# Designing a minibinder against a VapC family toxin

The target is a type II toxin-antitoxin system VapC family toxin from Sphingomonadales.

Target sequence: MILDSNVLIALFQQAQPKMFDRLAEWQALRTIHINLVIFAEVAPSFPAATELEAALDRLNILLTALTREDAFRAGQAFAEYRRRGGERTAILPDFLIGAQAEIRGWPLVTRDRKGFQSYFPGLQIIDPTED

Starting binder sequence: SNKIMKSKILFQLSMLLVFVEKLIKKVTNEEVIKIFKELLFEIEKAMDIVQGDDPDFNPEELEELVRELMDKLEEYMKEFKKERR

The two are predicted to dock like this:
Amino acid sequence: MILDSNVLIALFQQAQPKMFDRLAEWQALRTIHINLVIFAEVAPSFPAATELEAALDRLNILLTALTREDAFRAGQAFAEYRRRGGERTAILPDFLIGAQAEIRGWPLVTRDRKGFQSYFPGLQIIDPTED
Amino acid sequence: SNKIMKSKILFQLSMLLVFVEKLIKKVTNEEVIKIFKELLFEIEKAMDIVQGDDPDFNPEELEELVRELMDKLEEYMKEFKKERR
């Protein structure tokens, strides 16, 4: 499974016992992945890369490379977003996350179900705030 | 199975550890720092038990310990928040 940046940021900034329990249950059955996009978005929460890397290692969260296939799929999703009248230029990072998750068959843990499902219909979404 | 339970417990303890370590860096009150350092010690001790080959390993006891550590954290956070009022 892969965590959206906002989920990982919330994990590092707030004590939320129910979210800890939910993530622990999922982690017991699945490997948790992030990519360099997520790493970059979380980086402001840490004073140094080595501290972020140490936190990921303690949690057994794997930094998994984005591939050219992921990037191409994300570009196609972005083109469709633009074709539907989408104007946000900063949405491409989200499409990279969604593309990797779709291609790997990974559930994506995010609060933005609608934003991802519209462009990645085969993607399984898990909202950590829903039961 | 015990392997799945160890993985879950270790993940919960690891999340607690990361969270408390980050909190300590934001706190300037020495009494609060001491409380959080005591909590870190308890978390690390529990992690050693989970990762060790302790023949007395009991997943139910460790789950209860995790709940106790989470409850202590919530209590300490309530005291910390009261100081902000």
């Amino acid at each position: 499974m892969i965590l959206d940046s906002n989920v990982l940021i919330a994990l590092f900034q707030q004590a939320q016992p129910k979210m800890f329990d939910r993530l622990a249950e999922w982690q017991a059955l699945r490997t948790i992945h992030i990519n360099l996009v997520i790493f970059a978005e979380v980086a402001p929460s840490f004073p140094a890369a080595t501290e972020l890397e140490a936190a990921l290692d303690r949690l057994n969260i794997l930094l998994t490379a984005l591939t050219r296939e992921d990037a191409f799929r994300a570009g196609q999703a972005f083109a469709e977003y633009r074709r539907r009248g989408g104007e946000r230029t900063a949405i491409l990072p989200d499409f990279l996350i969604g593309a990797q998750a779709e291609i790997r068959g990974w559930p994506l843990v995010t609060r933005d179900r609608k934003g991802f499902q519209s462009y990645f219909p085969g993607l399984q979404i898990i909202d950590p705030t829903e039961d | 199975s015990n392997k799945i339970m160890k993985s879950k417990i270790l993940f919960q303890l690891s999340m607690l550890l990361v969270f408390v370590e980050k909190l300590i860096k934001k706190v300037t009150n020495e009494e609060v720092i001491k409380i959080f350092k005591e909590l870190l010690f308890e978390i690390e001790k529990a992690m050693d038990i989970v990762q060790g080959d302790d023949p007395d390993f009991n997943p139910e006891e460790l789950e209860e310990l995790v709940r106790e550590l989470m409850d202590k954290l919530e209590e300490y956070m309530k005291e910390f928040k009261k100081e902000r009022r």

All structures and binding effects here are computed estimates that still need testing in the lab.

## Along the binder's first helix

Round 1 tries F11L, which our computational screen predicts will weaken binding. The binder's F11 rests against target residues L23, A24, Q27, I32 and L59, a mostly hydrophobic patch. With leucine, the complex cannot be modelled reliably, so its contacts are unknown. The smaller side chain probably covers less of this patch than the ring does.

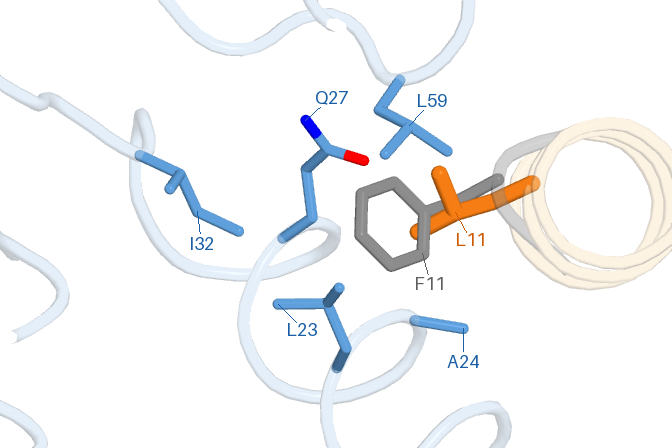
F11L beside target L23, A24, Q27, I32 and L59, with the old side chain in gray, the new one in orange and target residues in blue. Dashes in these pictures mark polar contacts in a single prediction; the text counts only contacts that most of the models share.

Round 2 brings S14E, and modelled affinity is seemingly lower than for the starting design. The binder's S14 hydrogen bonds to the backbone of target R58. The variant has no dependable placement, but glutamate is longer and cannot donate a hydrogen bond as serine can, so it may be a poor fit this close to the target's main chain.

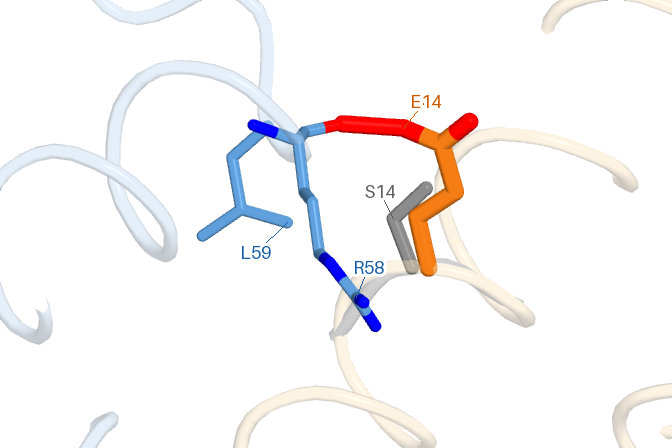
S14E with target R58 and L59.

In round 3, the K22W change seems to hurt predicted binding. The binder's K22 lies against target F12 and F46 and hydrogen bonds to the backbone of S45. Tryptophan might look suited to those aromatic neighbours, yet the model finds no convincing arrangement. Its large, rigid ring may not fit where a flexible chain does.

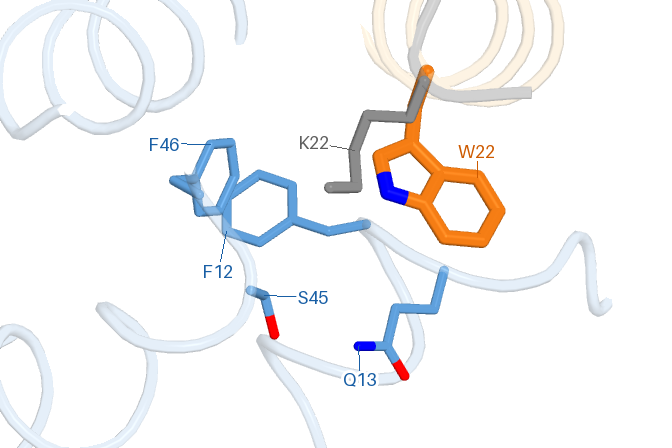
K22W with target F12, Q13, S45 and F46.

Round 4 tests V18I, and predicted affinity goes up. The binder's V18 touches target F12, A55 and R58; isoleucine keeps these and also reaches L59. One extra carbon plausibly fills this hydrophobic space more completely. Elsewhere, the backbone of binder S7 gains a hydrogen bond to target Q27, while binder F19 and L73 lose touch with target A15. V18I is carried forward.

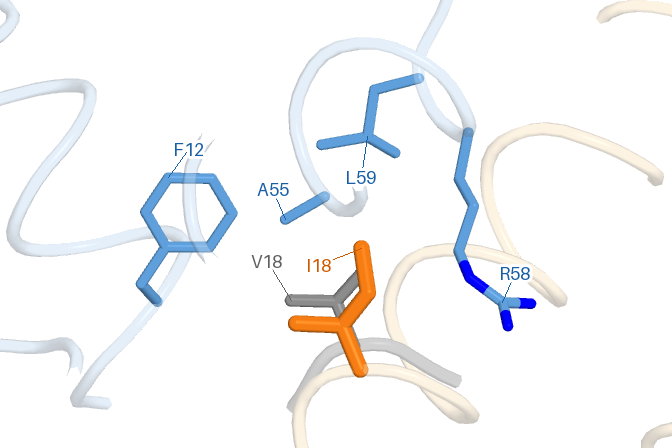
V18I with target F12, A55, R58 and L59.

## Around target A24, E25 and Q27

Round 5 introduces K8M, which by the prediction makes the binder far inferior to the best design so far. The binder's K8 lies along target A24 and E25 and forms a salt bridge with E25. Methionine offers a similar shape without the charge, and its position on the target is uncertain. A positive group may matter near this acidic surface, even apart from that particular bridge.

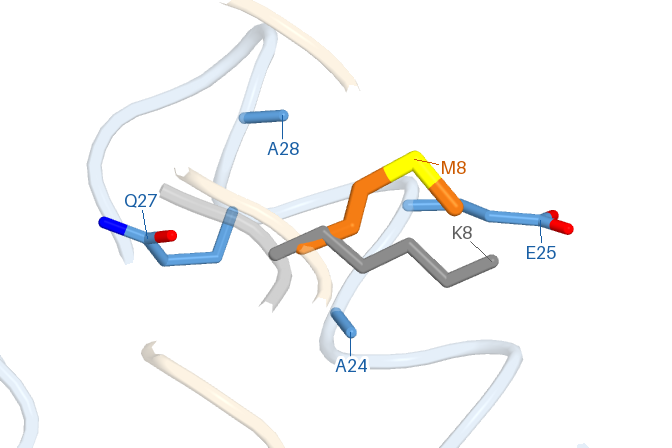
K8M with target A24, E25, Q27 and A28.

With S7T in place in round 6, the binder is expected to underperform the best design so far. The binder's S7 hydrogen bonds to target Q27 through both its side chain and its backbone. Threonine keeps a hydroxyl, but yields no trustworthy model of the complex. Its added methyl, branching right next to the backbone, may disturb that close approach.

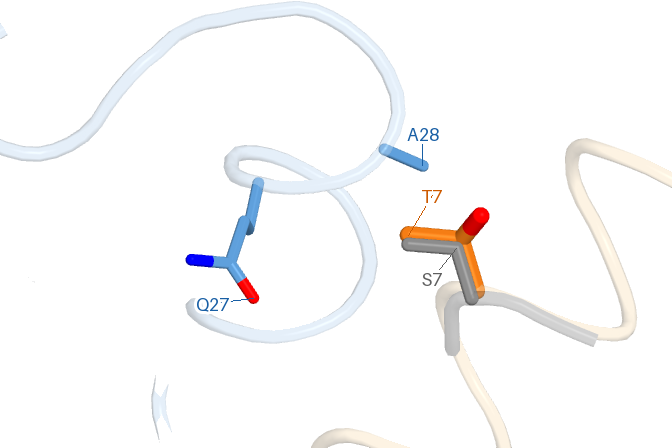
S7T with target Q27 and A28.

Round 7 combines K8E, L17F and K25E, and the screen predicts much weaker binding. Beforehand, binder K8 and K25 form salt bridges with target E25 and E51 respectively, and binder L17 leans on target R58. The variant cannot be placed with confidence. Both charge reversals would set acid against acid, a likely source of repulsion, but the effects of the three substitutions cannot be separated.

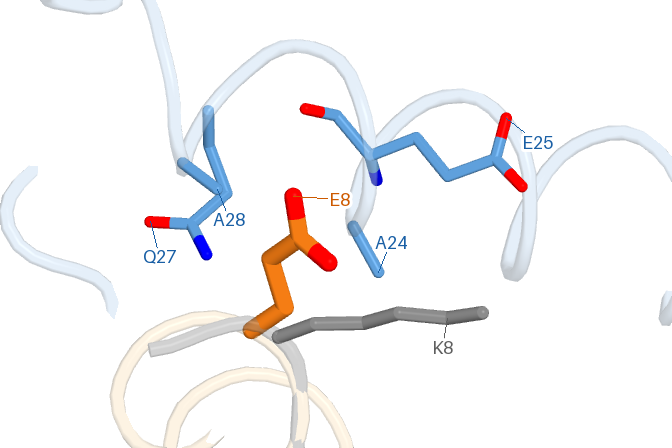
K8E with target A24, E25, Q27 and A28, the variant overlaid on the earlier design's pose.

Round 8 tries S7H, and computed affinity appears lower than for the best design so far. Histidine can form hydrogen bonds, but its ring is unlikely to reproduce the geometry of serine's bonds to target Q27. That remains an inference, since the modelled arrangement is unreliable.

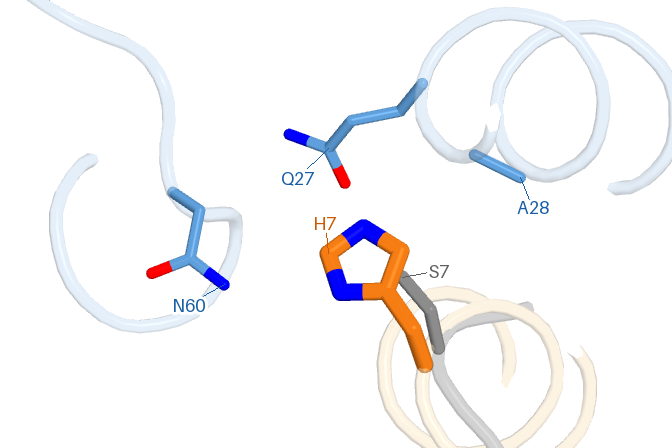
S7H with target Q27, A28 and N60.

In round 9, the S7F change seems to hurt predicted binding badly. Again, no clear binding mode emerges. Phenylalanine brings a rigid ring and has no polar group to offer target Q27, which may be why it fares worse than threonine or histidine.

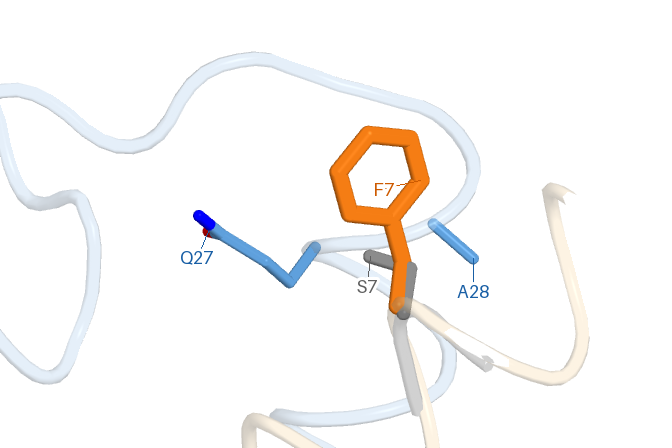
S7F with target Q27 and A28.

## Facing target L11, F12 and F20

Round 10 tests M15L, and predicted affinity rises. The binder's M15 contacts target L11, F12, F20 and L59. In this model, leucine keeps L11 and L59 and adds a hydrogen bond from its backbone to target Q14, while binder M70 loses contact with target F20. These contacts do not clearly explain the gain, though leucine favors helices and has less flexibility to give up on binding. M15L is kept.

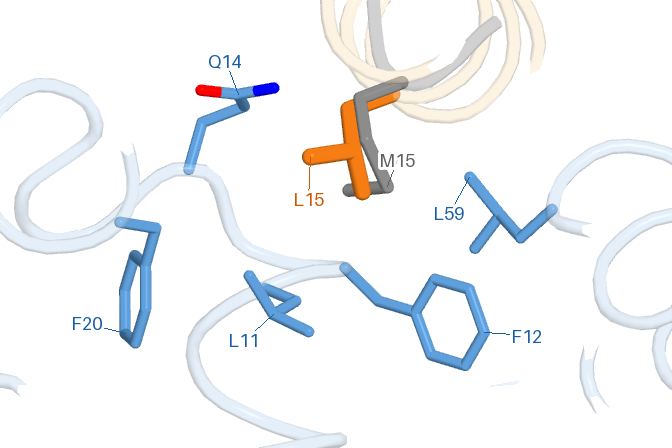
M15L with target L11, F12, Q14, F20 and L59.

Round 11 brings F19Q, which presumably makes the binder superior to the best design so far in predicted binding. The binder's F19 sits against target Q13 and Q14. Glutamine touches F12 and Q14 and hydrogen bonds to the backbone of target L11, suggesting that an amide can use main-chain groups that phenylalanine cannot. Other changes may contribute: binder Q12 and M70 now touch target F20, and binder R67 forms a salt bridge with target D21. F19Q is carried forward.

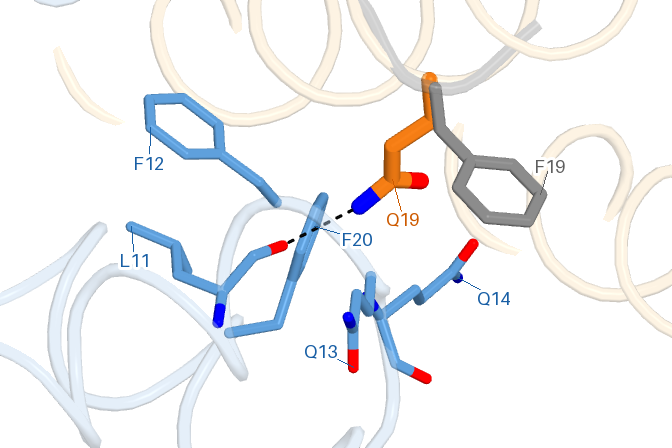
F19Q with target L11, F12, Q13, Q14 and F20.

## The rim of the interface and the third helix

With I4M, K8R and R67K in place in round 12, the binder is predicted to underperform the best design so far. Binder M4 touches target L29 just as isoleucine does. Binder R8 stays against target A24 and E25 but loses the salt bridge, and K67, on the third helix, gives up arginine's bridge to target D21 without finding a steady partner. Binder S7 also loses contact with target A28. No single substitution can be blamed, but conserving charge evidently need not conserve an interaction.

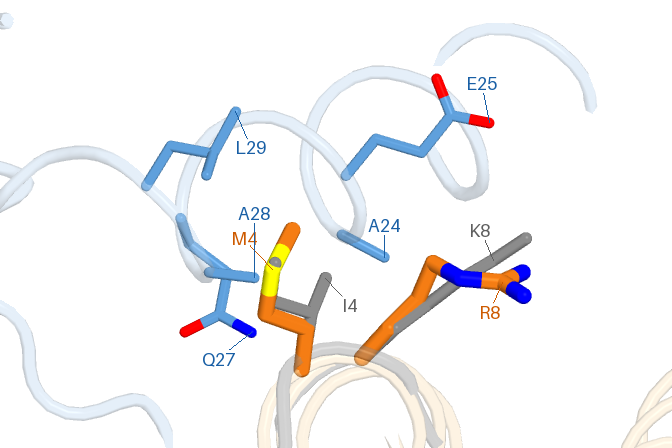
K8R and I4M with target A24, E25, Q27, A28 and L29.

Round 13 combines Q12K, K22L and R67Y, and the screen predicts stronger binding. Binder K12 keeps glutamine's contacts with target F20 and A24 and replaces its hydrogen bond to D21 with a salt bridge. Binder Y67 trades arginine's salt bridge for a hydrogen bond to that same aspartate, and rests against both P17 and D21. Binder L22 stays against target F46 while giving up lysine's bond to the S45 backbone.

Around them, binder K8 gains target A28, binder I18 gains F46 but loses R58, and binder Q19 bonds to the Q14 backbone. Binder I4 and S7 lose target L29 and A28 respectively. One reading is that K12 takes over the charge pairing while tyrosine adds buried surface, although the credit belongs to the set. All three are kept.

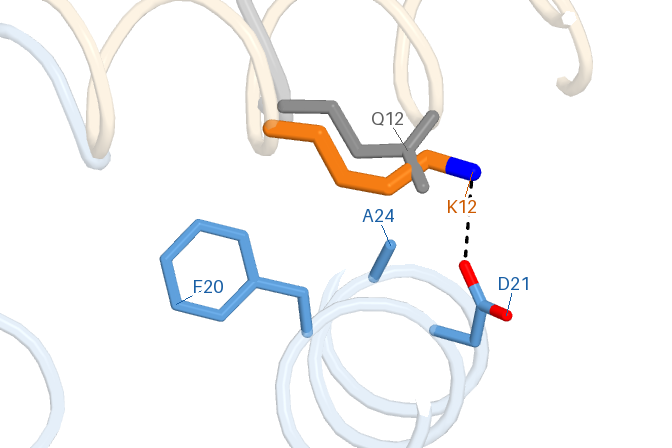
Q12K with target F20, D21 and A24.

Round 14 tries S7K, Q19L and E21K, and modelled affinity is seemingly about the same as for the best design so far. Binder K7 keeps the backbone bond to target Q27 but loses the side-chain one, so a flexible residue may be tolerable here. Binder L19 gives up glutamine's bonds to the backbone of target L11, Q14 and A15, and instead lies against F12, Q13, Q14 and A15. Binder E21 only grazes target R58, and lysine puts a like charge near it. Contact with target F12 also passes from binder L15 to L22. Gains and losses may cancel, and none of the three is kept.

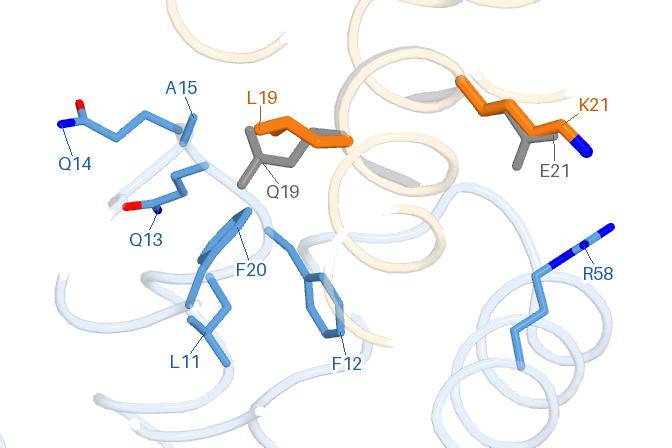
Q19L and E21K with target L11, F12, Q13, Q14, A15, F20 and R58.

## A binder loop and the surface near target F20

In round 15, the D53S change seems to do essentially nothing to predicted binding. Position 53 lies in a binder loop, and neither side chain makes steady contact with the target. The salt bridge from binder K8 to target E25 disappears in this model, which cautions against explaining the position 8 results by that bridge alone. D53 stays.

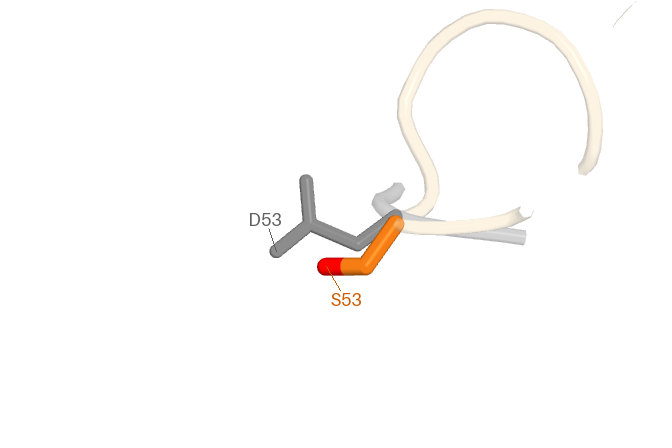
D53S, with no target residue close enough to be drawn.

Round 16 tests L16F, and predicted affinity goes down. Both leucine and phenylalanine touch target F20, so the ring finds no new partner. Binder E74 gains contact with target A15, but binder L15 loses target F12, and binder Q19 loses its packing against Q14 and its bond to the A15 backbone. The extra bulk may push these neighbours out of place. L16 stays.

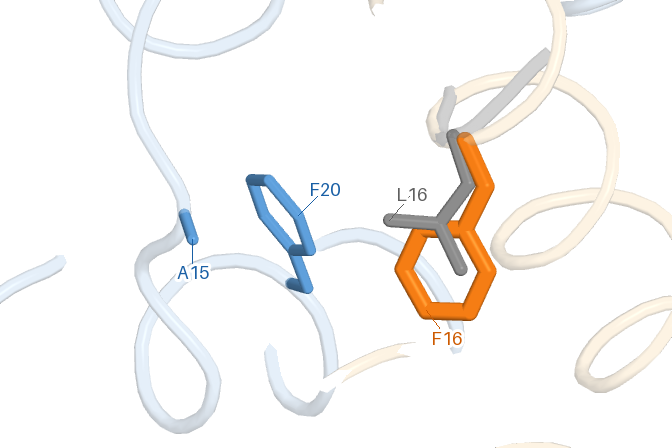
L16F with target A15 and F20.

## What this target wants from a binder

The best design overall comes from round 13 and carries Q12K, M15L, V18I, F19Q, K22L and R67Y. It is predicted to bind far better than the starting design, with a confidently modelled interface.

Final binder sequence: SNKIMKSKILFKLSLLLIQVELLIKKVTNEEVIKIFKELLFEIEKAMDIVQGDDPDFNPEELEELVYELMDKLEEYMKEFKKERR

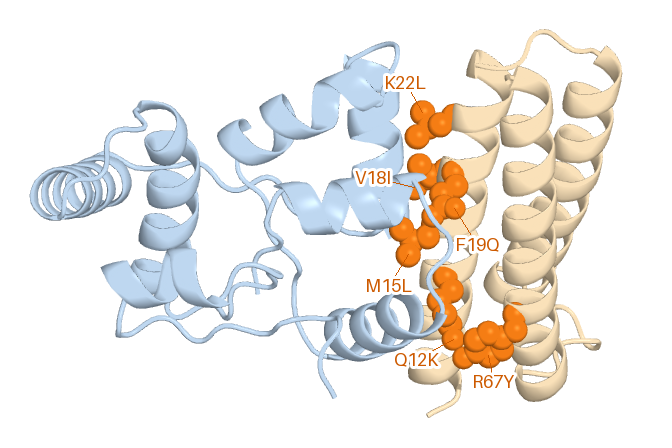
The whole final complex, with the target in pale blue, the binder in pale orange and the side chains that differ from the start as orange spheres.

The predictions favor a hydrophobic stripe along the binder's first helix, with each side chain sized to its space. That means an aromatic F11 against target L23, I32 and L59, L15 among target L11, F12, F20 and L59, and I18 against target F12, F46, A55 and L59. Leucine suits position 16 beside target F20 and, as part of a combined change, position 22 beside target F46.

Around that stripe, they favor serines at binder positions 7 and 14 and a glutamine at 19 that can bond to the target's backbone. Binder lysines 8, 12 and 25 face target E25, D21 and E51, although only K8 is tested alone. From the third helix, Y67 and M70 cover target P17, with the tyrosine also bonding to D21.

The models argue against shrinking binder F11, removing the charge at 8, or placing acids opposite the target's acidic residues. They also disfavor threonine or rings at 7, glutamate at 14, phenylalanine at 16 and tryptophan at 22.